The target is a histidine phosphatase family protein from Xanthomonadaceae.

Target sequence: MRILLARHGETPWNAEGRYQGQIDIPLSPIGEAQAQALGARLASVDITRAVASPLSRAQLTAQLALGADRAGMLQTEPDLQEIAHGEWEGLLASEINDKDPSRLKAWREEPDTVLMPGGESLRLVLERSWRGLA

Starting binder sequence: MRRRRERELGDDRRFEITLRKDDNGRYWIRIRFGDDFTIEVFVPSAEDAERLVNAVRRLARELREGREDNIEYAFKYILLILMAFAFVLLWVR

Predicted starting complex, target first:
Amino acid sequence: MRILLARHGETPWNAEGRYQGQIDIPLSPIGEAQAQALGARLASVDITRAVASPLSRAQLTAQLALGADRAGMLQTEPDLQEIAHGEWEGLLASEINDKDPSRLKAWREEPDTVLMPGGESLRLVLERSWRGLA
Amino acid sequence: MRRRRERELGDDRRFEITLRKDDNGRYWIRIRFGDDFTIEVFVPSAEDAERLVNAVRRLARELREGREDNIEYAFKYILLILMAFAFVLLWVR
């Protein structure tokens, strides 16, 4: 069994260093170019199944990666959404550090120990992601 | 000696990790789990690619030190961790 994983292309919030979580921020022009480059790389690859998060940045990355001929195979799975960052969504790391420095430190050093305030933990993301792929 | 011999064999014998940069500056990580399972990861930045390779090597070492011999379990475990960072999955023949 051979599986390719692709991180979505860049968004404006990635470029600014803002936490996105489940807020639906679209790809930047750079992010679209990254997805197009991935599509060129995958043009000769025999892809038999494709699944992506419903977030637009993941959908467009997957569509460009598959190319027009194969885009119809793409299945959407809500359980593959990025971790809900909750109250951190839209904030810079510096803004989070002013409000909750100990949780930000734990997120960077021991991320599996952290529950996002108003959001999810990595354990919850892993459990739902596996359920969605089953 | 034993540690040195293992390092000379490269990555954990159950896992092979390859990092490649193509001519367009794009990064690919291939993780092989024996002969039966392969994960390939597209990562658009060098920073993320190095972070991901290091994380996978750490996880592979932990599974080895815990004496987990089930290749399918190791594949599923590493796949689940990687899914927290990747949002598009493609099955490849």
């Amino acid at each position: 069994m051979r599986i390719l994983l692709a991180r979505h292309g860049e968004t404006p919030w990635n470029a600014e260093g803002r936490y996105q979580g489940q807020i639906d921020i679209p790809l930047s022009p750079i992010g679209e170019a990254q997805a197009q480059a991935l599509g060129a790389r995958l043009a000769s690859v025999d892809i038999t199944r494709a699944v992506a998060s419903p977030l637009s940045r993941a959908q467009l990355t997957a569509q460009l990666a598959l190319g027009a001929d194969r885009a119809g195979m793409l299945q959407t799975e809500p359980d593959l959404q990025e971790i809900a960052h909750g109250e951190w969504e839209g904030l810079l790391a510096s803004e989070i550090n002013d409000k909750d420095p100990s949780r930000l430190k734990a997120w960077r050093e021991e991320p599996d120990t952290v529950l996002m305030p108003g959001g999810e933990s990595l354990r919850l993301v892993l459990e739902r992601s596996w359920r969605g792929l089953a | 000696m034993r540690r040195r011999r293992e390092r000379e064999l490269g990555d954990d014998r159950r896992f092979e990790i390859t990092l490649r940069k193509d001519d367009n500056g794009r990064y690919w990580i291939r993780i092989r789990f024996g002969d039966d399972f392969t994960i390939e990861v597209f990562v658009p930045s060098a920073e993320d690619a190095e972070r991901l390779v290091n994380a996978v090597r750490r996880l592979a070492r932990e599974l080895r030190e815990g004496r987990e011999d089930n290749i399918e379990y190791a594949f599923k475990y590493i796949l689940l961790i990687l899914m927290a960072f990747a949002f598009v999955l493609l099955w490849v023949r």

All structures and effects on binding described here come from computational prediction, not from laboratory measurement.

Step 1. What does the binder mutation Leu80→Phe, in its second helix, do to the starting design?

Result: Predicted affinity is higher, and this becomes the best design so far. Leucine touches the target's Leu126 and Trp130; phenylalanine keeps both and adds Ser129 and Leu133. The larger ring probably covers this mostly nonpolar helical surface more fully.

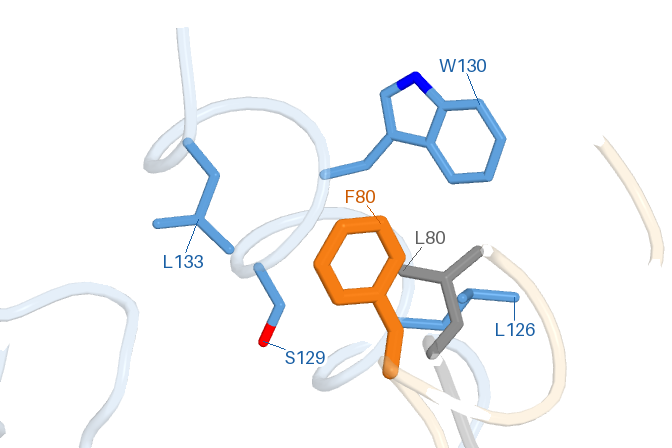
Binder Leu80→Phe, with the old side chain gray, the new one orange, and target Leu126, Ser129, Trp130 and Leu133 blue. Only one of the repeated predictions is pictured each time, with dashes for its possible hydrogen bonds; only those that persist from model to model count as bonds in the text.

Step 2. How does the binder fare with Phe75→Met in its second helix and Arg93→Gln at its C-terminus?

Result: Predicted affinity is much lower than for the best design so far, so neither is kept. Methionine loses the ring's contacts with target Met1 and Ile3. Glutamine retains the backbone hydrogen bond to target Asp46, but loses the salt bridge to it and the contact with Thr48. Either mutation could be responsible.

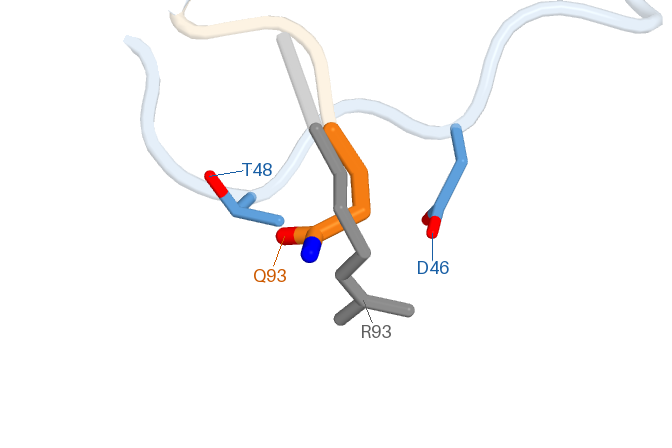
Binder Arg93→Gln beside target Asp46 and Thr48.

Step 3. What follows from Arg26→Asn and Glu40→Asn, in the binder's third and fourth strands?

Result: The pair gives higher predicted affinity and is carried forward. Position 26 only grazes the target before and after. Asn40 keeps the backbone hydrogen bonds to target Ile3 and Leu5, but gives up a salt bridge with Arg2 and contact with Leu4, which binder Trp28 now touches. These contacts do not clearly explain the gain.

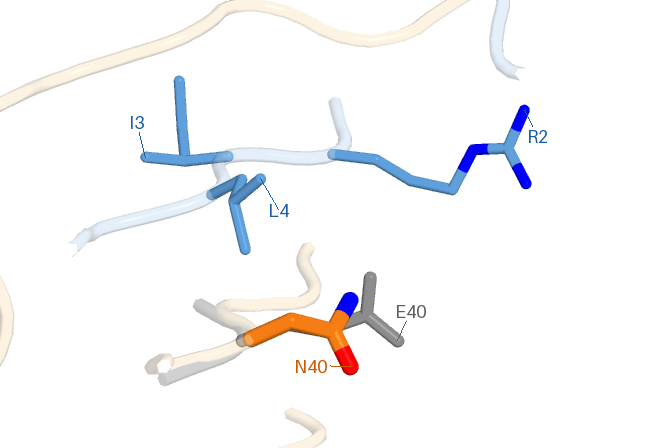
Binder Glu40→Asn with target Arg2, Ile3 and Leu4.

Step 4. What if the binder takes Arg20→Glu in its second strand, Phe87→Gln in a loop and Val88→Ala in its fifth strand?

Result: Predicted affinity is lower, and all three are dropped. Glu20 removes a positive charge near target Arg41, while Gln87 loses contact with target His8 and hydrogen bonds to Arg7. Valine rests against target Ala6, Ala58, Thr61 and Ala62, whereas alanine packs only against Ala52. The lost packing may outweigh any polar benefit.

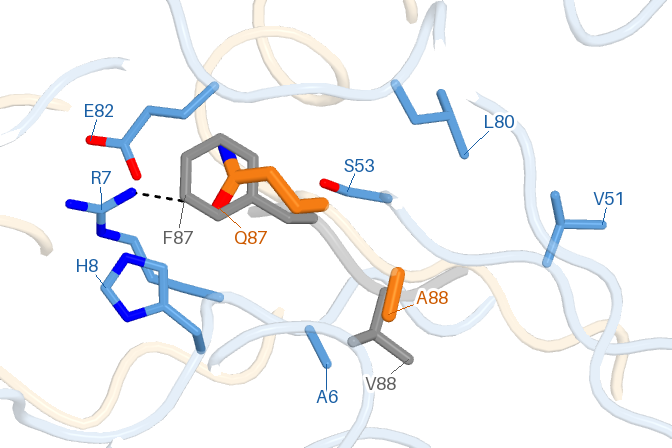
Binder Phe87→Gln and Val88→Ala near target Ala6, Arg7, His8, Ser53 and Glu82.

Step 5. How do Phe80→Trp and Phe87→Leu affect the binder?

Result: Together they lower predicted affinity and are discarded. Tryptophan touches target Asp112 and Leu126 but leaves Ser129, Trp130 and Leu133, suggesting that it fits the phenylalanine site poorly. Leu87 preserves the contacts with target His8 and Glu82 and adds Ala58, so position 80 is the likelier cause.

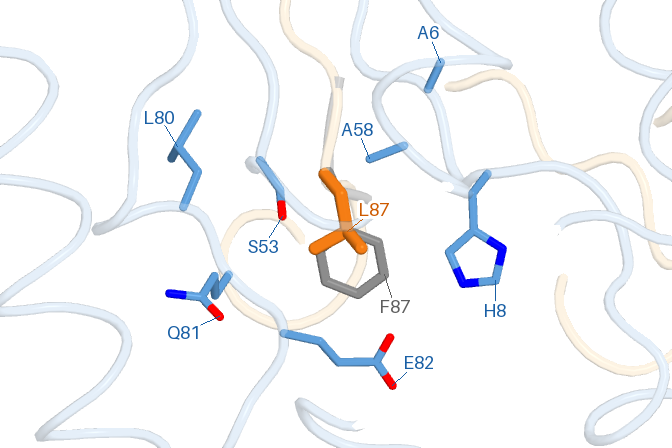
Binder Phe87→Leu among target His8, Ser53, Ala58 and Glu82.

Step 6. What happens when binder Phe80→Tyr is paired with Leu89→Arg in the fifth strand?

Result: Predicted affinity comes out lower, leaving the best design so far unchanged. Tyrosine holds on to target Leu126 and Trp130 but loses Ser129 and Leu133. Arginine loses target Ile3 and lies among the target's Leu5, Leu80 and Leu133, where a charge is probably costly to accommodate.

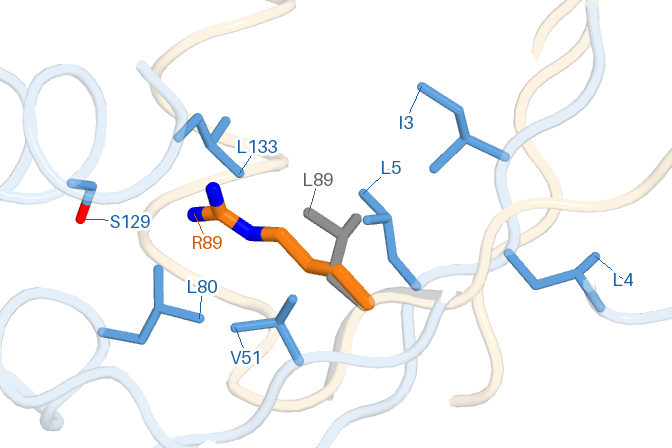
Binder Leu89→Arg with target Ile3, Leu5, Leu80 and Leu133.

Step 7. What comes of Phe75→Tyr and Met83→Glu in the binder's second helix, together with Phe87→Leu?

Result: This design has much lower predicted affinity and is set aside. Tyr75 loses the contacts with target Met1 and Ile3, while Leu87 keeps those with target His8 and Glu82. Met83 sits against the target's Leu80 and Leu133, but glutamate only brushes the surface. A carboxylate likely suits that nonpolar patch poorly, though its effect is not isolated.

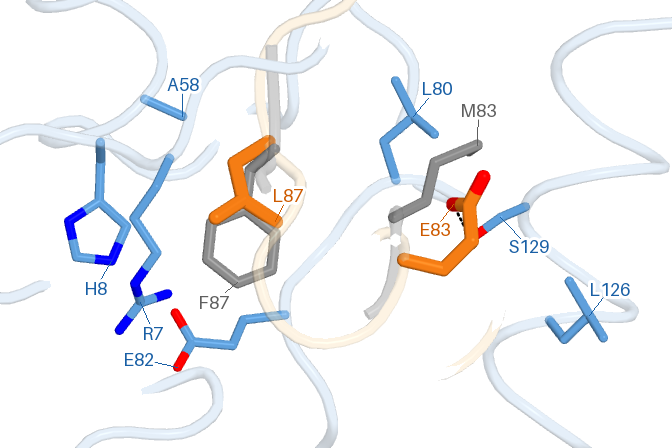
Binder Phe87→Leu and Met83→Glu near target Arg7, His8, Leu80, Glu82 and Ser129.

Step 8. How does the binder respond to Asn24→Ile, in a loop, plus Phe80→Val?

Result: Predicted affinity is lower, so both are dropped. Ile24 has less contact with target Ala37 than asparagine does. Valine touches target Leu126 and Ser129 but seems too short to reach Trp130 and Leu133 as phenylalanine does.

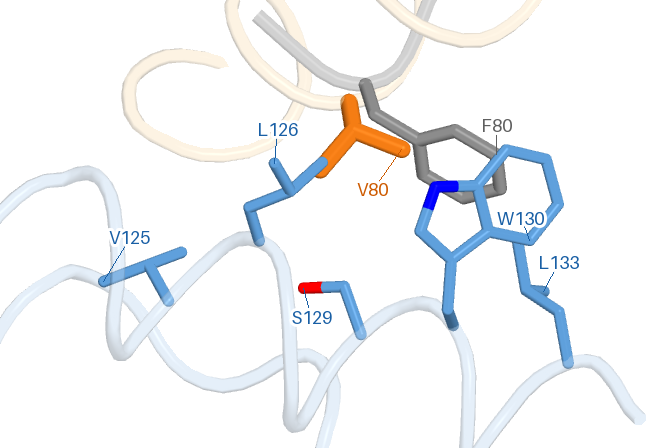
Binder Phe80→Val with target Leu126, Ser129, Trp130 and Leu133.

Step 9. What is the effect of Asp48→Lys in the binder's first helix, combined with Leu89→Lys?

Result: The combination lowers predicted affinity and is not kept. At position 48, a salt bridge with target Arg7 turns into a meeting of like charges. Lys89, like arginine before it, loses target Ile3 and brings a charge among target leucines. Both changes plausibly hurt.

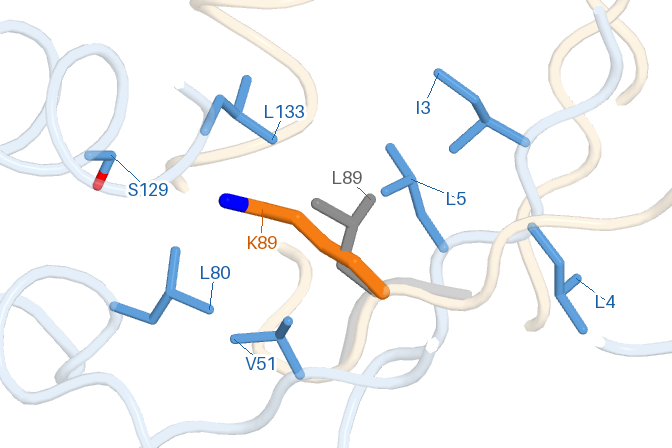
Binder Leu89→Lys among target Ile3, Leu5, Leu80 and Leu133.

Step 10. What do the binder mutations Phe75→Arg, Phe87→His and, in the fifth strand, Trp91→Gly do?

Result: Predicted affinity is lower, and none is retained. Arg75 loses target Met1 and Ile3. His87 trades contact with target His8 for a hydrogen bond to the backbone of target Leu80. Gly91 maintains the strand pairing but has no side chain to cover target Ile3, Arg49 and Val51. Reduced packing is a likely explanation.

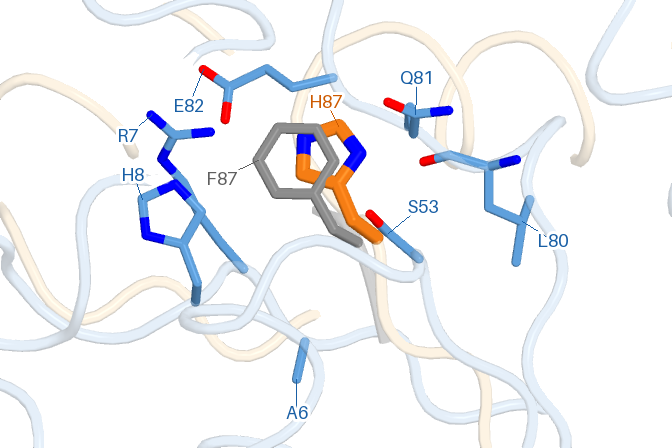
Binder Phe87→His beside target His8, Ser53, Leu80 and Glu82.

Step 11. How does Trp28→Phe, in the binder's third strand, compare?

Result: It gives lower predicted affinity, so tryptophan stays. Both rings touch target Leu38 and Arg41, but only tryptophan also reaches Leu4. Binder Asn40 picks up that contact, apparently without making up for the smaller ring.

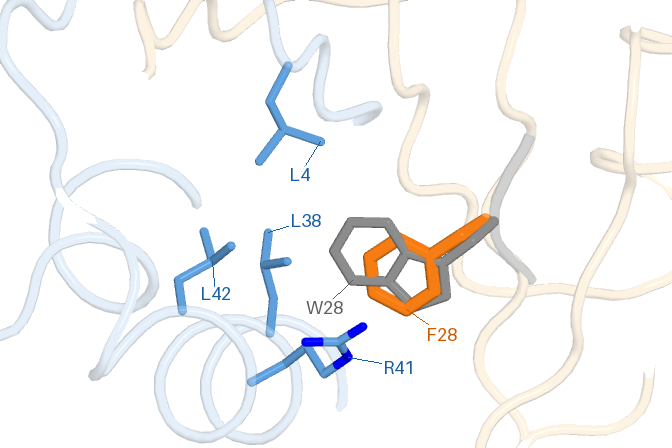
Binder Trp28→Phe with target Leu4, Leu38, Arg41 and Leu42.

Step 12. What happens with Leu90→Phe and Trp91→His, neighbours in the binder's fifth strand?

Result: Predicted affinity is higher, and both join the best design so far. Phe90 keeps leucine's contacts with target Leu4, Ile47 and Ala50 and extends to Leu42 and Leu66. His91 loses target Val51 but still covers Ile3 and Arg49. Better filling of the hydrophobic pocket around position 90 may explain the gain, although neither mutation is tested alone.

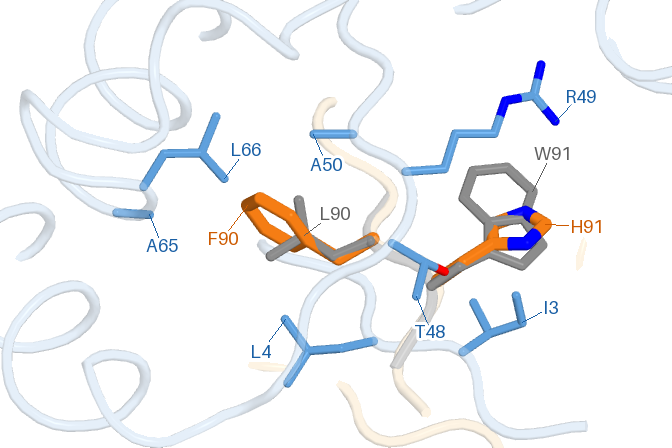
Binder Leu90→Phe and Trp91→His near target Ile3, Leu4, Arg49, Ala50 and Leu66.

Step 13. What if the binder carries Arg58→Tyr in its first helix, Phe85→Asn in its second, and Phe87→Glu?

Result: With lower predicted affinity, this set is discarded. Tyr58 replaces a salt bridge to target Asp112 with a hydrogen bond, and Asn85 loses the ring's contacts with target Trp107 and Leu122. Glu87 gains a salt bridge to target Arg57 but approaches the like-charged Glu82. The new polar contacts apparently fail to offset these costs.

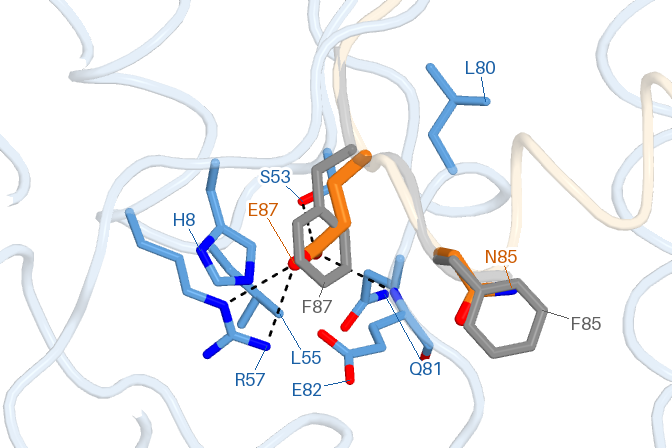
Binder Phe87→Glu and Phe85→Asn with target Ser53, Arg57, Gln81 and Glu82.

Step 14. How does the binder fare with Leu82→Ile in its second helix and Val92→Asp in its fifth strand?

Result: Predicted affinity is much lower, and neither goes forward. Position 82 touches target Leu5 either way. Asp92, however, loses valine's backbone hydrogen bond to target Arg2 and its packing against Arg2 and Val45. Aspartate is charged and a poor strand former, so it probably loosens the pairing here.

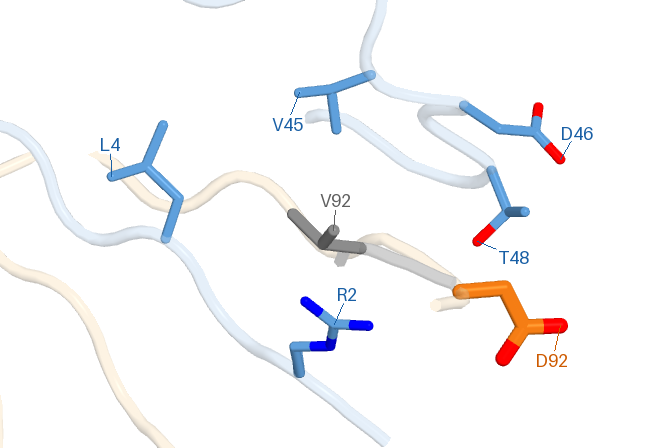
Binder Val92→Asp near target Arg2, Val45, Asp46 and Thr48.

Step 15. What follows from Arg51→Trp in the binder's first helix, along with Phe87→Gly and Leu89→Val?

Result: The three yield higher predicted affinity and are kept. Arg51 has no stable target contact, whereas tryptophan lies against target Trp107 and Pro111 and hydrogen bonds to the Trp107 backbone. Gly87 gives up contact with target Arg7 and restores a backbone hydrogen bond to Ser53. Val89 stays nonpolar, exchanging target Ile3 for target Leu80. The new tryptophan patch may help, but the credit cannot be divided.

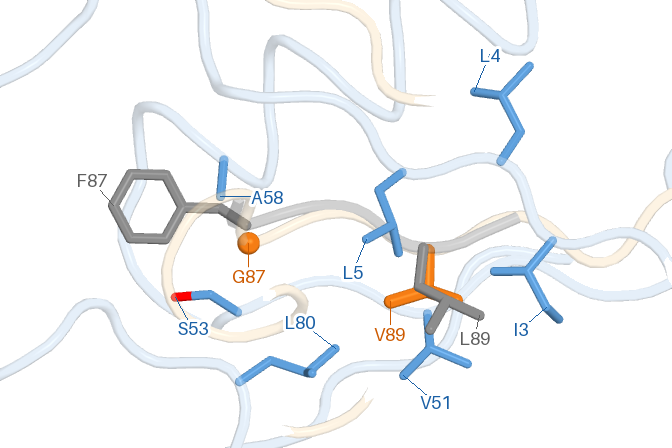
Binder Leu89→Val and Phe87→Gly with target Ile3, Leu5, Val51, Ser53 and Leu80.

Step 16. What does Met83→Leu do in the binder's second helix?

Result: Predicted affinity is lower, so methionine remains. The side chain's contacts shift from target Leu80 to Ser129 and Leu133, while binder Tyr73 and Ile81 lose touch with target Trp130 and Leu126, respectively. Flexible, unbranched methionine may let the helix settle better.

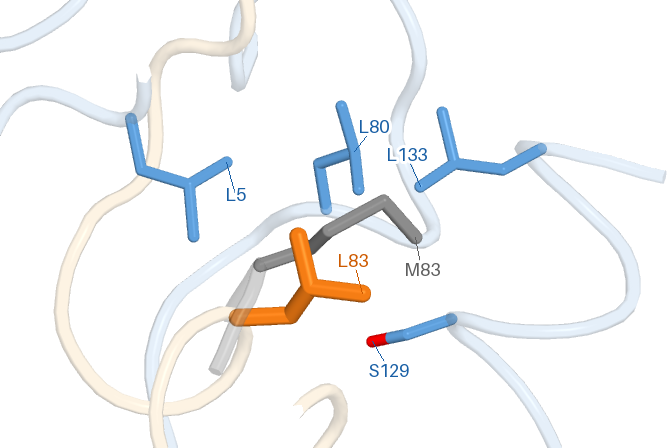
Binder Met83→Leu among target Leu5, Leu80, Ser129 and Leu133.

Step 17. What does Ala84→Pro do in the same binder helix?

Result: Predicted affinity is higher, and the mutation is kept. Alanine only skims the target, whereas proline packs against target Val125 and Ser129. Proline often disrupts helices, but here, near the helix's end, its ring seems to fill a gap.

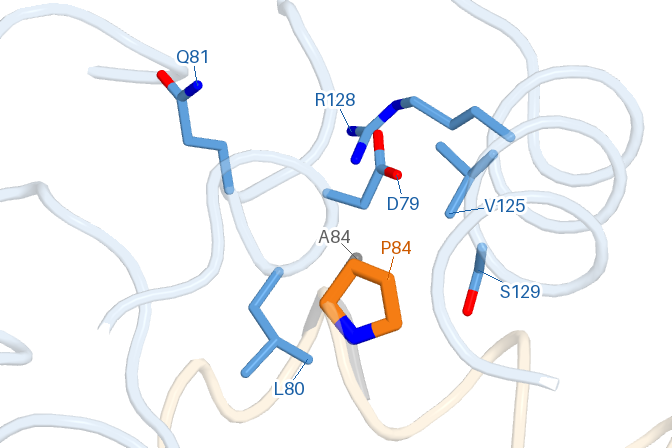
Binder Ala84→Pro beside target Val125, Arg128 and Ser129.

The best design overall carries Arg26→Asn, Glu40→Asn, Arg51→Trp, Leu80→Phe, Ala84→Pro, Phe87→Gly, Leu89→Val, Leu90→Phe and Trp91→His. Its predicted affinity is much higher than the starting binder's, and its interface is modelled with confidence.

Final binder sequence: MRRRRERELGDDRRFEITLRKDDNGNYWIRIRFGDDFTINVFVPSAEDAEWLVNAVRRLARELREGREDNIEYAFKYILFILMPFAGVVFHVR

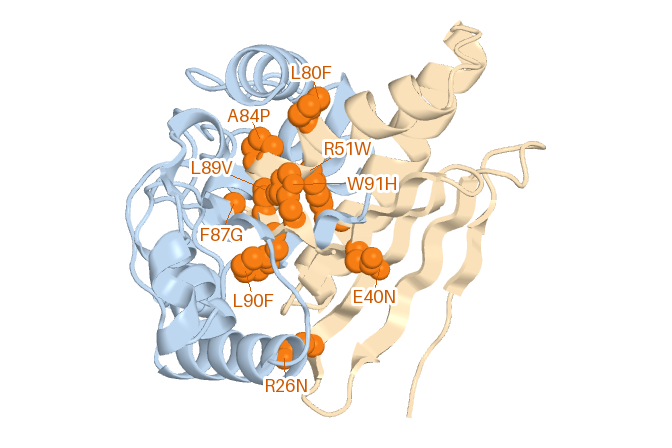
The final complex, with the target pale blue, the binder pale orange and the side chains that differ from the start as orange spheres.

The predictions favor a binder whose strands pair with the target's: binder positions 40 and 42 along target Ile3 to Arg7, and binder positions 87 to 93 between target Arg2 to Ala6 and Asp46 to Ser53. On that second stretch they favor nonpolar side chains, with valines at 88, 89 and 92 and phenylalanine at 90.

Single mutations give the clearest side-chain preferences in the binder: Trp28 reaching target Leu4, Phe80 against target Trp130 and Leu133, flexible Met83, and Pro84 against target Val125. Combined mutations lend weaker support to binder Phe75, Trp51, Gly87 and a ring at 91, and to salt bridges from binder Asp48, Arg58 and Arg93 to target Arg7, Asp112 and Asp46, respectively.

The predictions disfavor a smaller ring at binder position 28 and leucine at 83. They also disfavor designs that put a charge at binder positions 83, 89 or 92, reverse the charge at 48, shrink Val88, or replace Phe75 or Phe80, though each of those changes is seen only alongside other mutations.